User: The target is a bacterial methylated-DNA-[protein]-cysteine S-methyltransferase DNA binding domain-containing protein. The site mixes greasy helical side chains with charged ones and neighboring loops, so a binder must cover nonpolar surface without stranding polar groups.

Target: MIGPNFYERVYDFVRQVPRGQVVTYGQVAACLGAPRSSRAVGYALRALTADNDVPWHRVVNHRGQISPRYPAESPMLQRLLLEDEGVRFDTQSRIDLSVYRWHPEEAGM

Starting nanobody: QVQLQESGGGLVQAGGSLRLSCAASGSISGIKVIGWYRQAPGKEREFVAAINSLFNTIYRDSVKGRFTISRDNAKNTVYLQMNSLKPEDTAVYYCAAVKLLGLGYLFYWGQGTQVTVSS

Computed backbone of the complex, before any changes:
């Protein structure tokens, strides 16, 4: 069950994702104890204003693809921000999660 | 603050070309993405093209093959070469920059330059 302050817990988790790495919506949900709530993670990130300190661009879907966000931030912007951090996309516009997915348990979180 | 100054707009016949420029000044350290949006009267602003600090580029599908974005880091200027212009390209073109600040980002906008394509 999603507890109070779920949105803020999403933001706190996403702030920890290192530059040049990504997480999935499902991974965020699972790490917050709500593994069936990946859509709610998406809604939380969509609620961010353009002027924020959350690296929302580092969250992708389970196939390593960019999902649409609020109209002020286009999917094309997210791709350019990730590429600027050294993340590469293949010819199908997918990120190789075996290379770029952040594993907080291994990073000593 | 970041200031963005567009130039190069104007009136051109269909099939013609224009080159837009966007000169960035002020606190430009940390700008990671710069590009172009456009807005026709009564329509929503839409993305056109952008380029990052590693020279990766992205284009709106309807302009691919006709528009080319480039940057000159020595001049802090981004260019949009617009070829094979169509009446539907008529809009005010805005330069936009994305500056990463801490873990988040800020958008900065220019004043816009009018592009009018006559048939």
């Amino acid at each position: 069950m999603i507890g109070p302050n779920f949105y803020e817990r999403v933001y706190d988790f996403v702030r920890q994702v290192p530059r040049g790495q990504v997480v999935t919506y499902g991974q965020v949900a699972a790490c917050l104890g709500a593994p069936r709530s990946s859509r709610a993670v998406g809604y939380a990130l969509r609620a961010l204003t353009a002027d924020n300190d959350v690296p929302w661009h580092r969250v992708v879907n389970h196939r390593g693809q960019i999902s649409p966000r609020y109209p002020a931030e286009s999917p094309m912007l997210q791709r350019l921000l990730l590429e600027d951090e050294g993340v590469r996309f293949d010819t199908q516009s997918r990120i190789d999660l075996s290379v770029y997915r952040w594993h907080p348990e291994e990073a000593g979180m | 603050q970041v200031q963005l100054q567009e130039s190069g707009g104007g009136l051109v016949q269909a099939g013609g070309s224009l080159r837009l420029s966007c000169a960035a000044s002020g606190s430009i350290s940390g700008i990671k993405v710069i590009g172009w949006y456009r807005q026709a009267p009564g329509k929503e602003r839409e993305f056109v093209a952008a380029i990052n600090s590693l020279f990766n580029t992205i284009y709106r599908d309807s302009v691919k093959g006709r528009f080319t974005i480039s940057r000159d880091n020595a001049k802090n200027t981004v260019y949009l070469q617009m070829n094979s212009l169509k009446p539907e390209d008529t809009a005010v073109y805005y330069c936009a920059a994305v500056k990463l600040l801490g873990l988040g980002y800020l958008f900065y906008w220019g004043q816009g330059t009018q592009v009018t394509v006559s048939s």

Where does it sit?

Expert: All structures and binding effects here are computed, not measured, and may be mistaken. Numbering is sequential along each chain, with no antibody scheme. The binder's CDR1 and CDR2 loops and framework F47 meet the target's helix from M76 to D84, while CDR3 also reaches the loop around target N52. Each trial mutates the best binder so far, the template.

User: Tighter or looser binding after L103S?

Expert: Neither, really, in the prediction. In CDR3, leucine rests against target R15, while serine touches target P55 and hydrogen-bonds to the target's D53 backbone, as does binder G104. The exchange appears even, and the template stays.

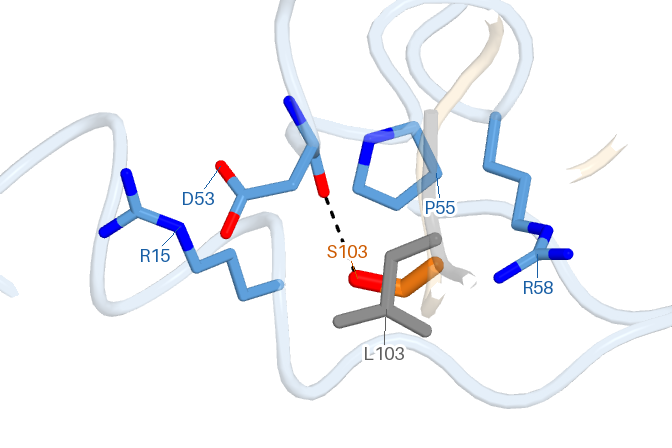
L103S near target R15, D53, P55 and R58, with the old side chain gray, the new one orange and target residues blue. Only one of the repeated predictions is pictured each time, with dashes for its possible hydrogen bonds; some don't hold up in repeat predictions, and the text doesn't count them.

User: Is the variant with A50V, I58N and Y59F a stronger binder than the template?

Expert: No, it is predicted to be weaker, with no reliable pose. In the template's CDR2, I58 lies against target M76, R79 and L80, while the other two only graze the helix. Shortening that contact or crowding position 50 might be responsible.

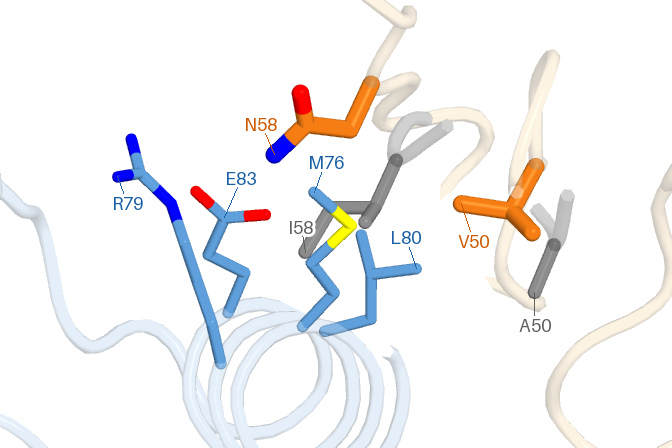
I58N and A50V with target M76, R79, L80 and E83.

User: Do V33M, L54N and V98I reduce affinity for the target?

Expert: Yes, predicted affinity decreases, and the binder's placement becomes uncertain. Binder V33 normally nestles against target L77, L80 and L81, with V98 on target L77 and L54 on target D84. Larger side chains may fit poorly among those leucines, though no mutation is isolated.

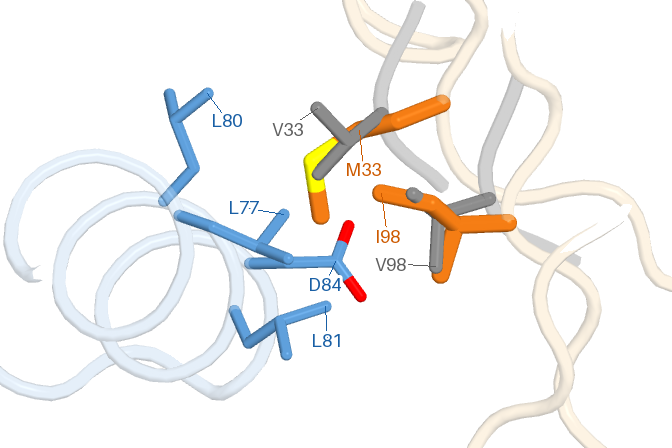
V33M and V98I with target L77, L80, L81 and D84.

User: Tighter or looser after V33L, A50V and I51P?

Expert: Looser, by prediction, and without a dependable pose. The valine facing the target's leucines grows again, while binder positions 50 and 51 start at the fringe of target L80. Crowding is plausible, as is distortion from proline, which removes a backbone hydrogen-bond donor.

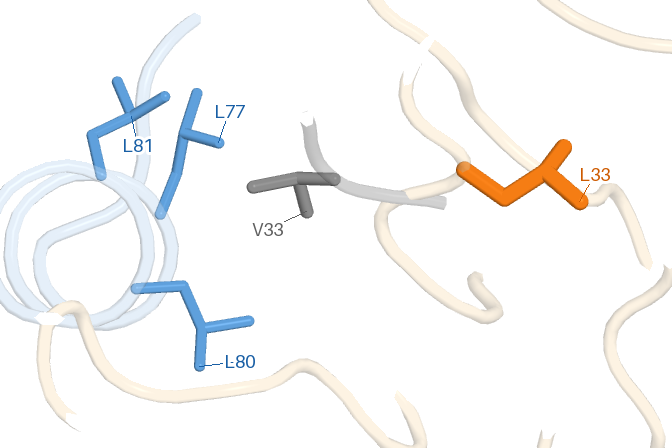
V33L, laid onto the earlier design's pose, with target L77, L80 and L81.

User: Is the S53D variant a stronger binder?

Expert: No, it is modelled as weaker. Binder S53 hydrogen-bonds to target D84 through both backbone and side chain. The variant has no trustworthy pose, but aspartate would replace a hydroxyl donor with a negative charge beside another acid.

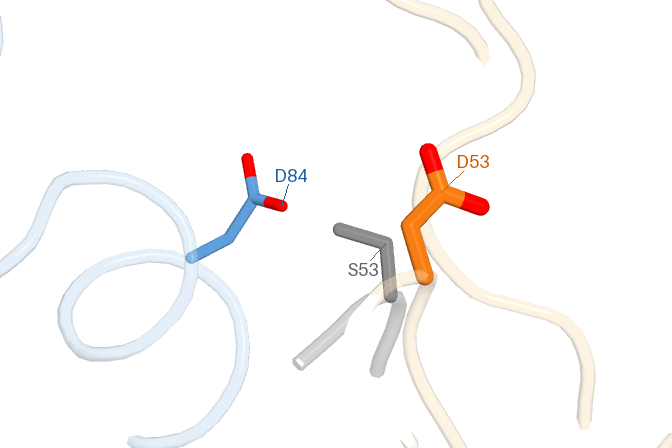
S53D with target D84.

User: Do K32R, L103N and G104I reduce affinity?

Expert: No, predicted affinity rises greatly, and this becomes the template. Where binder K32 simply leans on target D84, arginine forms salt bridges with target D84 and E85 and touches L81, though the target's positive R19 remains close.

In CDR3, N103 hydrogen-bonds to the target's R15 backbone and meets its D53 and P55, and I104 settles against that D53. Binder Y105 gains contacts along the same loop, while L106 loses its packing on target D51. The credit cannot be divided among the mutations.

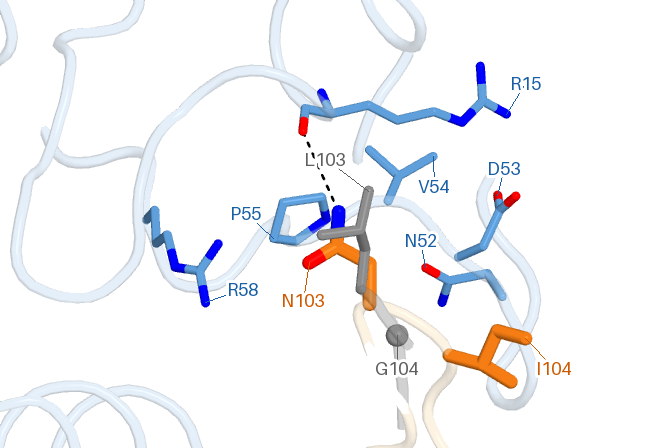
L103N and G104I with target R15, N52, D53, V54, P55 and R58.

User: Tighter or looser after I51L, N56Y and L100I?

Expert: Much looser, as computed. Tyrosine keeps the asparagine's contact with target E83, and the other two positions remain marginal. Binder R32 loses target L81 and E85, and N103 loses target D53, but F107 gains a backbone hydrogen bond to target D51. These changes do not clearly explain so large a drop.

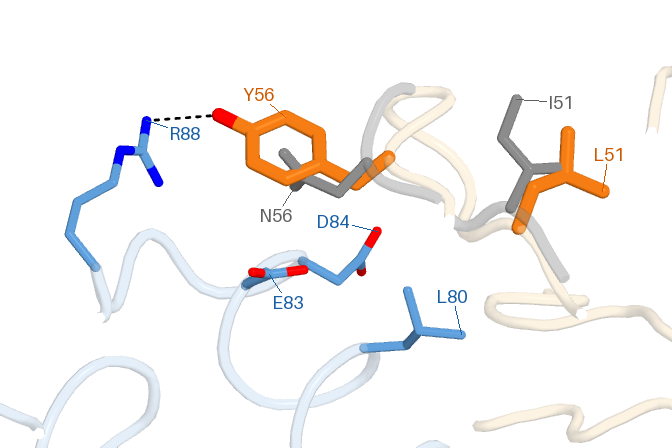
N56Y and I51L with target L80, E83, D84 and R88.

User: Is the variant with S53T, Y105H and L106I stronger than the template?

Expert: No, it is predicted to be about equivalent, so the template stays. Threonine retains the hydrogen bonds to target D84 and adds packing. Histidine keeps much of tyrosine's hold on the target's N52 to H57 loop, and binder position 106 stays peripheral. Binder R32 again loses target L81 and E85, with no evident net cost.

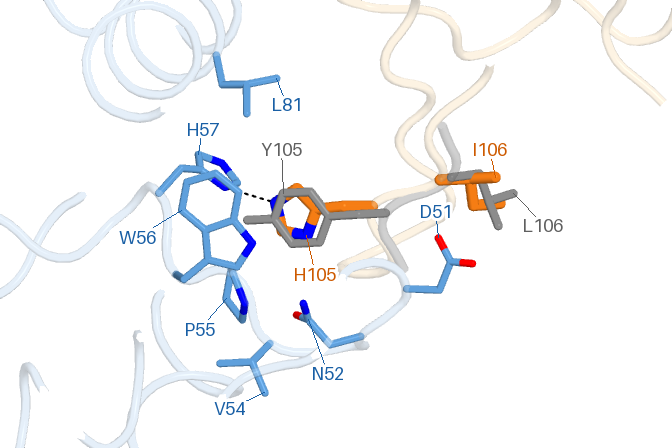
Y105H and L106I with target D51, N52, P55, W56 and H57.

User: Do S53A, L100I and N103T reduce affinity?

Expert: Yes, computed affinity falls sharply, and no convincing pose emerges. Alanine lacks the hydroxyl that bonds to target D84, a plausible cost. But the trial also alters the asparagine bonded to target R15 and the leucine near target H57 and L81.

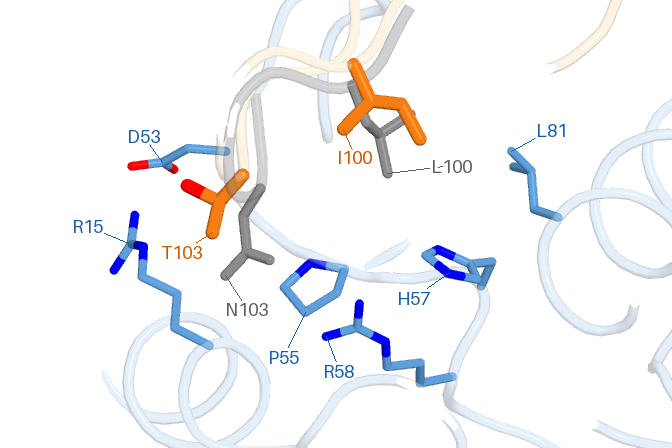
N103T and L100I with target R15, D53, P55, H57, R58 and L81.

User: Tighter or looser after L54Y, L100M and L106D?

Expert: Far looser, in the prediction, with the placement unresolved. In the template, L54 lies on target D84, L100 skims target H57 and L81, and L106 brushes target D51. Tyrosine's bulk or a new acid beside that D51 could be unfavorable.

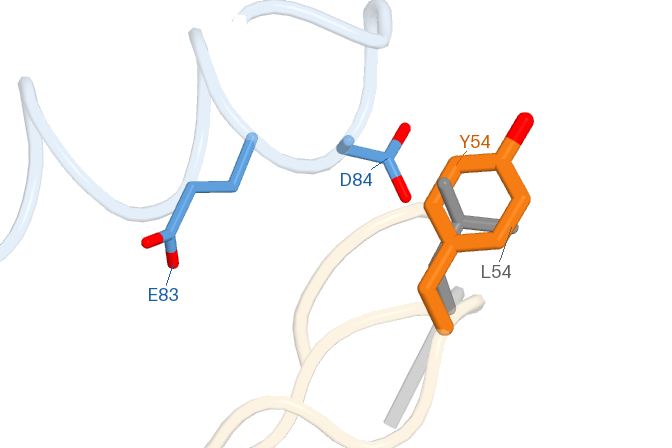
L54Y with target E83 and D84.

User: Is the variant with L54V, N56I and I104P a stronger binder?

Expert: No, predicted binding is about equal, and the template stays. Valine draws back from target D84 and proline loses target D53, while isoleucine reaches target L80 as well as E83. The pose shifts, bringing framework Y37 and F47 onto target E73, which may offset the losses.

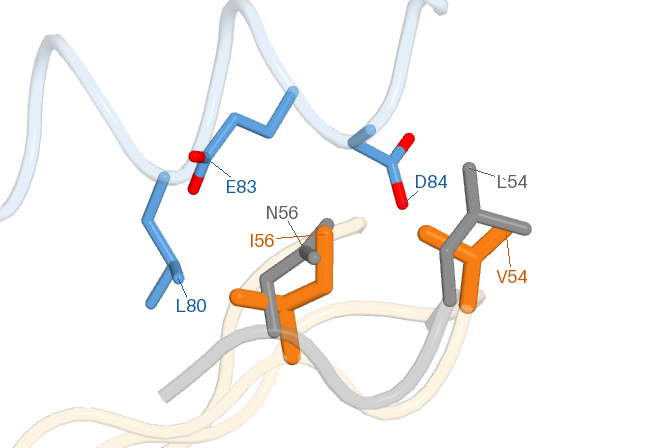
N56I and L54V with target L80, E83 and D84.

User: Do R32Y, N52K and L106V reduce affinity?

Expert: Yes, a large decrease is predicted, without a credible pose. Tyrosine cannot make arginine's salt bridges, and lysine may be too long to replace binder N52, which tucks against target L80 and D84 and bonds to the L80 backbone. Binder L106 has little contact to lose.

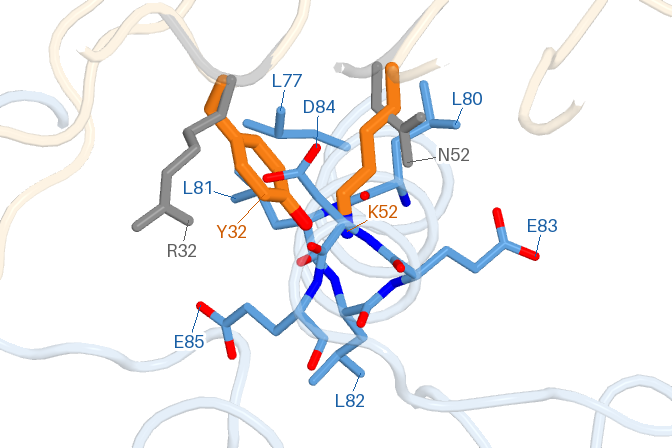
R32Y and N52K, laid onto the earlier design's pose, with target L77 and L80 through E85.

User: Tighter or looser after Y105F?

Expert: Looser, as modelled. Tyrosine hydrogen-bonds to target H57 and the backbones of target N52 and W56. With the hydroxyl gone, the pose shifts and the ring lies among target W56, S74, L77, Q78 and L81. In this template, the new packing apparently fails to repay the lost bonds.

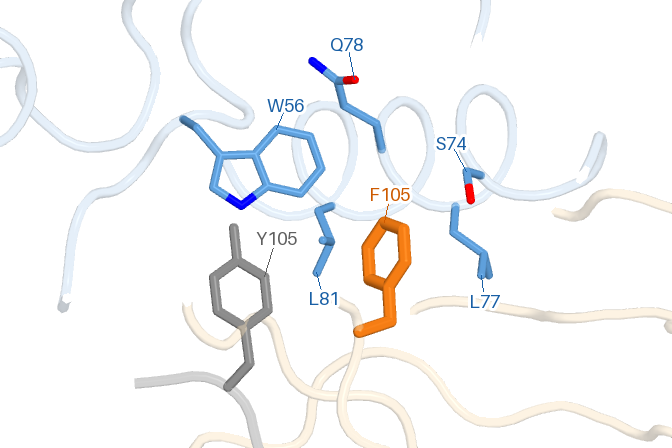
Y105F, with the old binder laid onto the new pose, beside target W56, S74, L77, Q78 and L81.

User: Is the variant with N52R, S53Y and Y105N stronger?

Expert: No, it is expected to be far weaker, and it cannot be placed reliably. Bulky residues replace the compact CDR2 pair bonded to target L80 and D84, and CDR3 loses its ring against target P55 and W56. Either region could account for the decline.

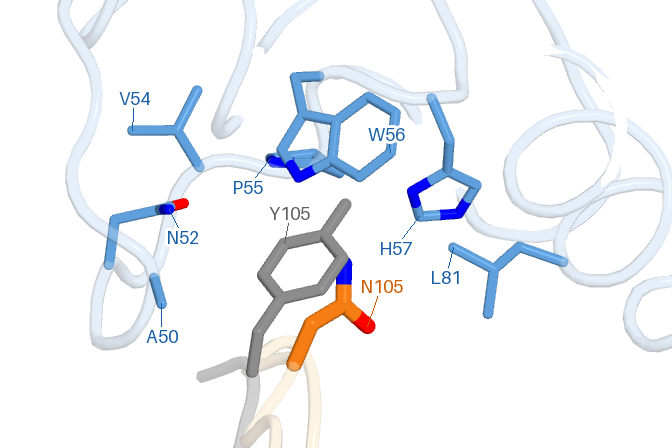
Y105N with target N52, P55, W56, H57 and L81.

User: Does S53T alone reduce affinity?

Expert: No, predicted affinity increases, and T53 joins the template. Threonine preserves serine's hydrogen bonds to target D84 and adds packing there, probably through its extra methyl group. Binder Y105 gains a bond to the target's H57 backbone. Binder R32 gives up target L81 and E85, so those contacts look dispensable.

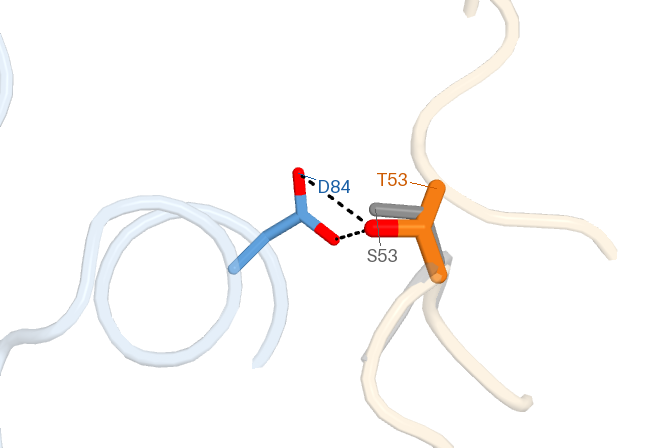
S53T with target D84.

User: Tighter or looser after T57V, N103D and Y105K?

Expert: Looser, by prediction. Aspartate forms a salt bridge with target R58 but loses the bond to target R15. Lysine still bonds to target H57, yet lacks tyrosine's bonds to that loop's backbone. Binder position 57 remains marginal. The new charge pair seems insufficient compensation.

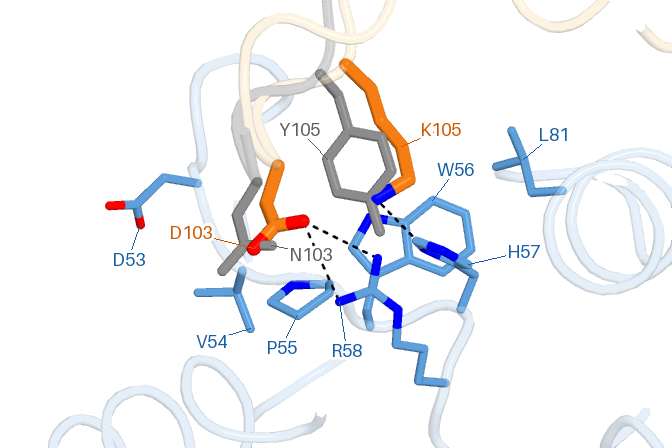
Y105K and N103D with target D53 through R58 and L81.

User: Is the variant with I58Q, I104G and Y105F stronger than the template?

Expert: Yes, it is predicted to be stronger, and all three mutations carry forward. Glutamine keeps target M76 and L80 but releases R79, glycine gives up target D53, and phenylalanine trades hydrogen bonds for packing against target W56, S74 and L77.

The pose shifts: binder Y37 bonds to target E73 and L100 settles on target W56 and H57, while binder V33 and V98 leave target L77. Since Y105F alone is unfavorable in an earlier template, context matters. Glycine's flexibility may help CDR3 accommodate the ring, but this trial does not isolate it.

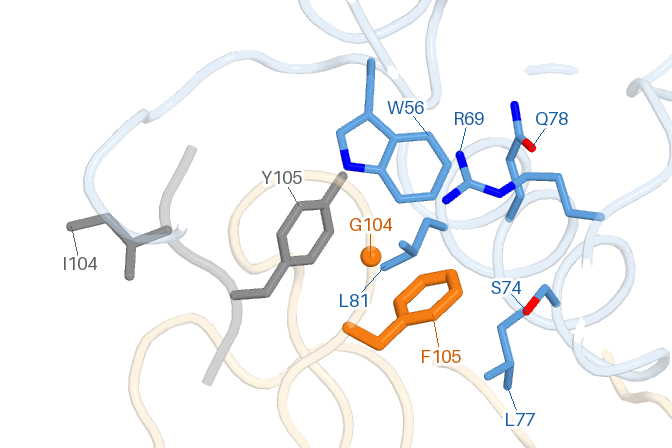
Y105F and I104G, with the old binder laid onto the new pose, beside target W56, R69, S74, L77, Q78 and L81.

User: Does L100V reduce affinity?

Expert: Yes, modelled affinity drops steeply. Leucine presses against target W56, H57 and L81, whereas valine makes no lasting contact. Both are hydrophobic, so the likely problem is valine's shorter reach or its branching next to the backbone.

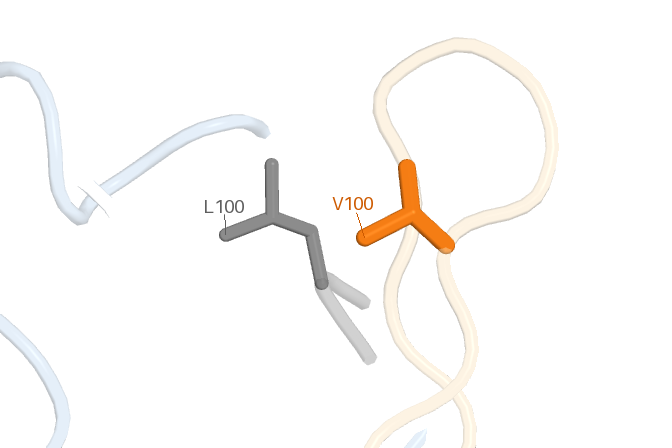
L100V, with the old binder laid onto the new pose and no target residue close enough to draw.

User: Which design comes out best overall?

Expert: The one carrying K32R, S53T, I58Q, L103N and Y105F, with position 104 back at glycine. It is predicted to bind far better than the start, with a confidently modelled interface.

Its sequence: QVQLQESGGGLVQAGGSLRLSCAASGSISGIRVIGWYRQAPGKEREFVAAINTLFNTQYRDSVKGRFTISRDNAKNTVYLQMNSLKPEDTAVYYCAAVKLLGNGFLFYWGQGTQVTVSS

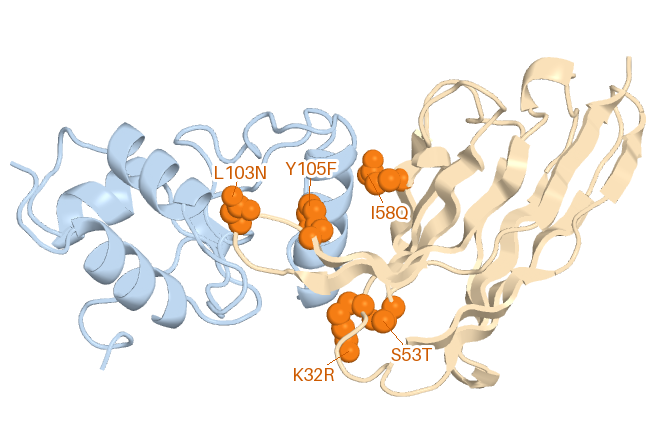
The whole final complex, target pale blue and binder pale orange, with side chains that differ from the start as orange spheres.

User: What does this target want from a binder?

Expert: Around target D84, the predictions favor a positive partner and compact hydrogen-bond donors: binder R32 supplies the salt bridge, T53 bonds and packs, and N52 holds the nearby backbone of target L80. Of these, only threonine's benefit is isolated. Binder V33, F47 and Q58 cover the target's M76, L80 and L81, while Y37 offers a hydroxyl to target E73.

Around target W56, they favor leucine's reach at binder position 100 and an aromatic ring at 105, with phenylalanine favored only in the design that also has T53, Q58 and G104. In that pose, binder N103 bonds to the backbones of target R46 and L48.

The clearest things to avoid are aspartate at binder position 53 and valine at 100. Combined mutations also argue, less directly, against enlarging V33 or putting long, positive side chains at binder position 52.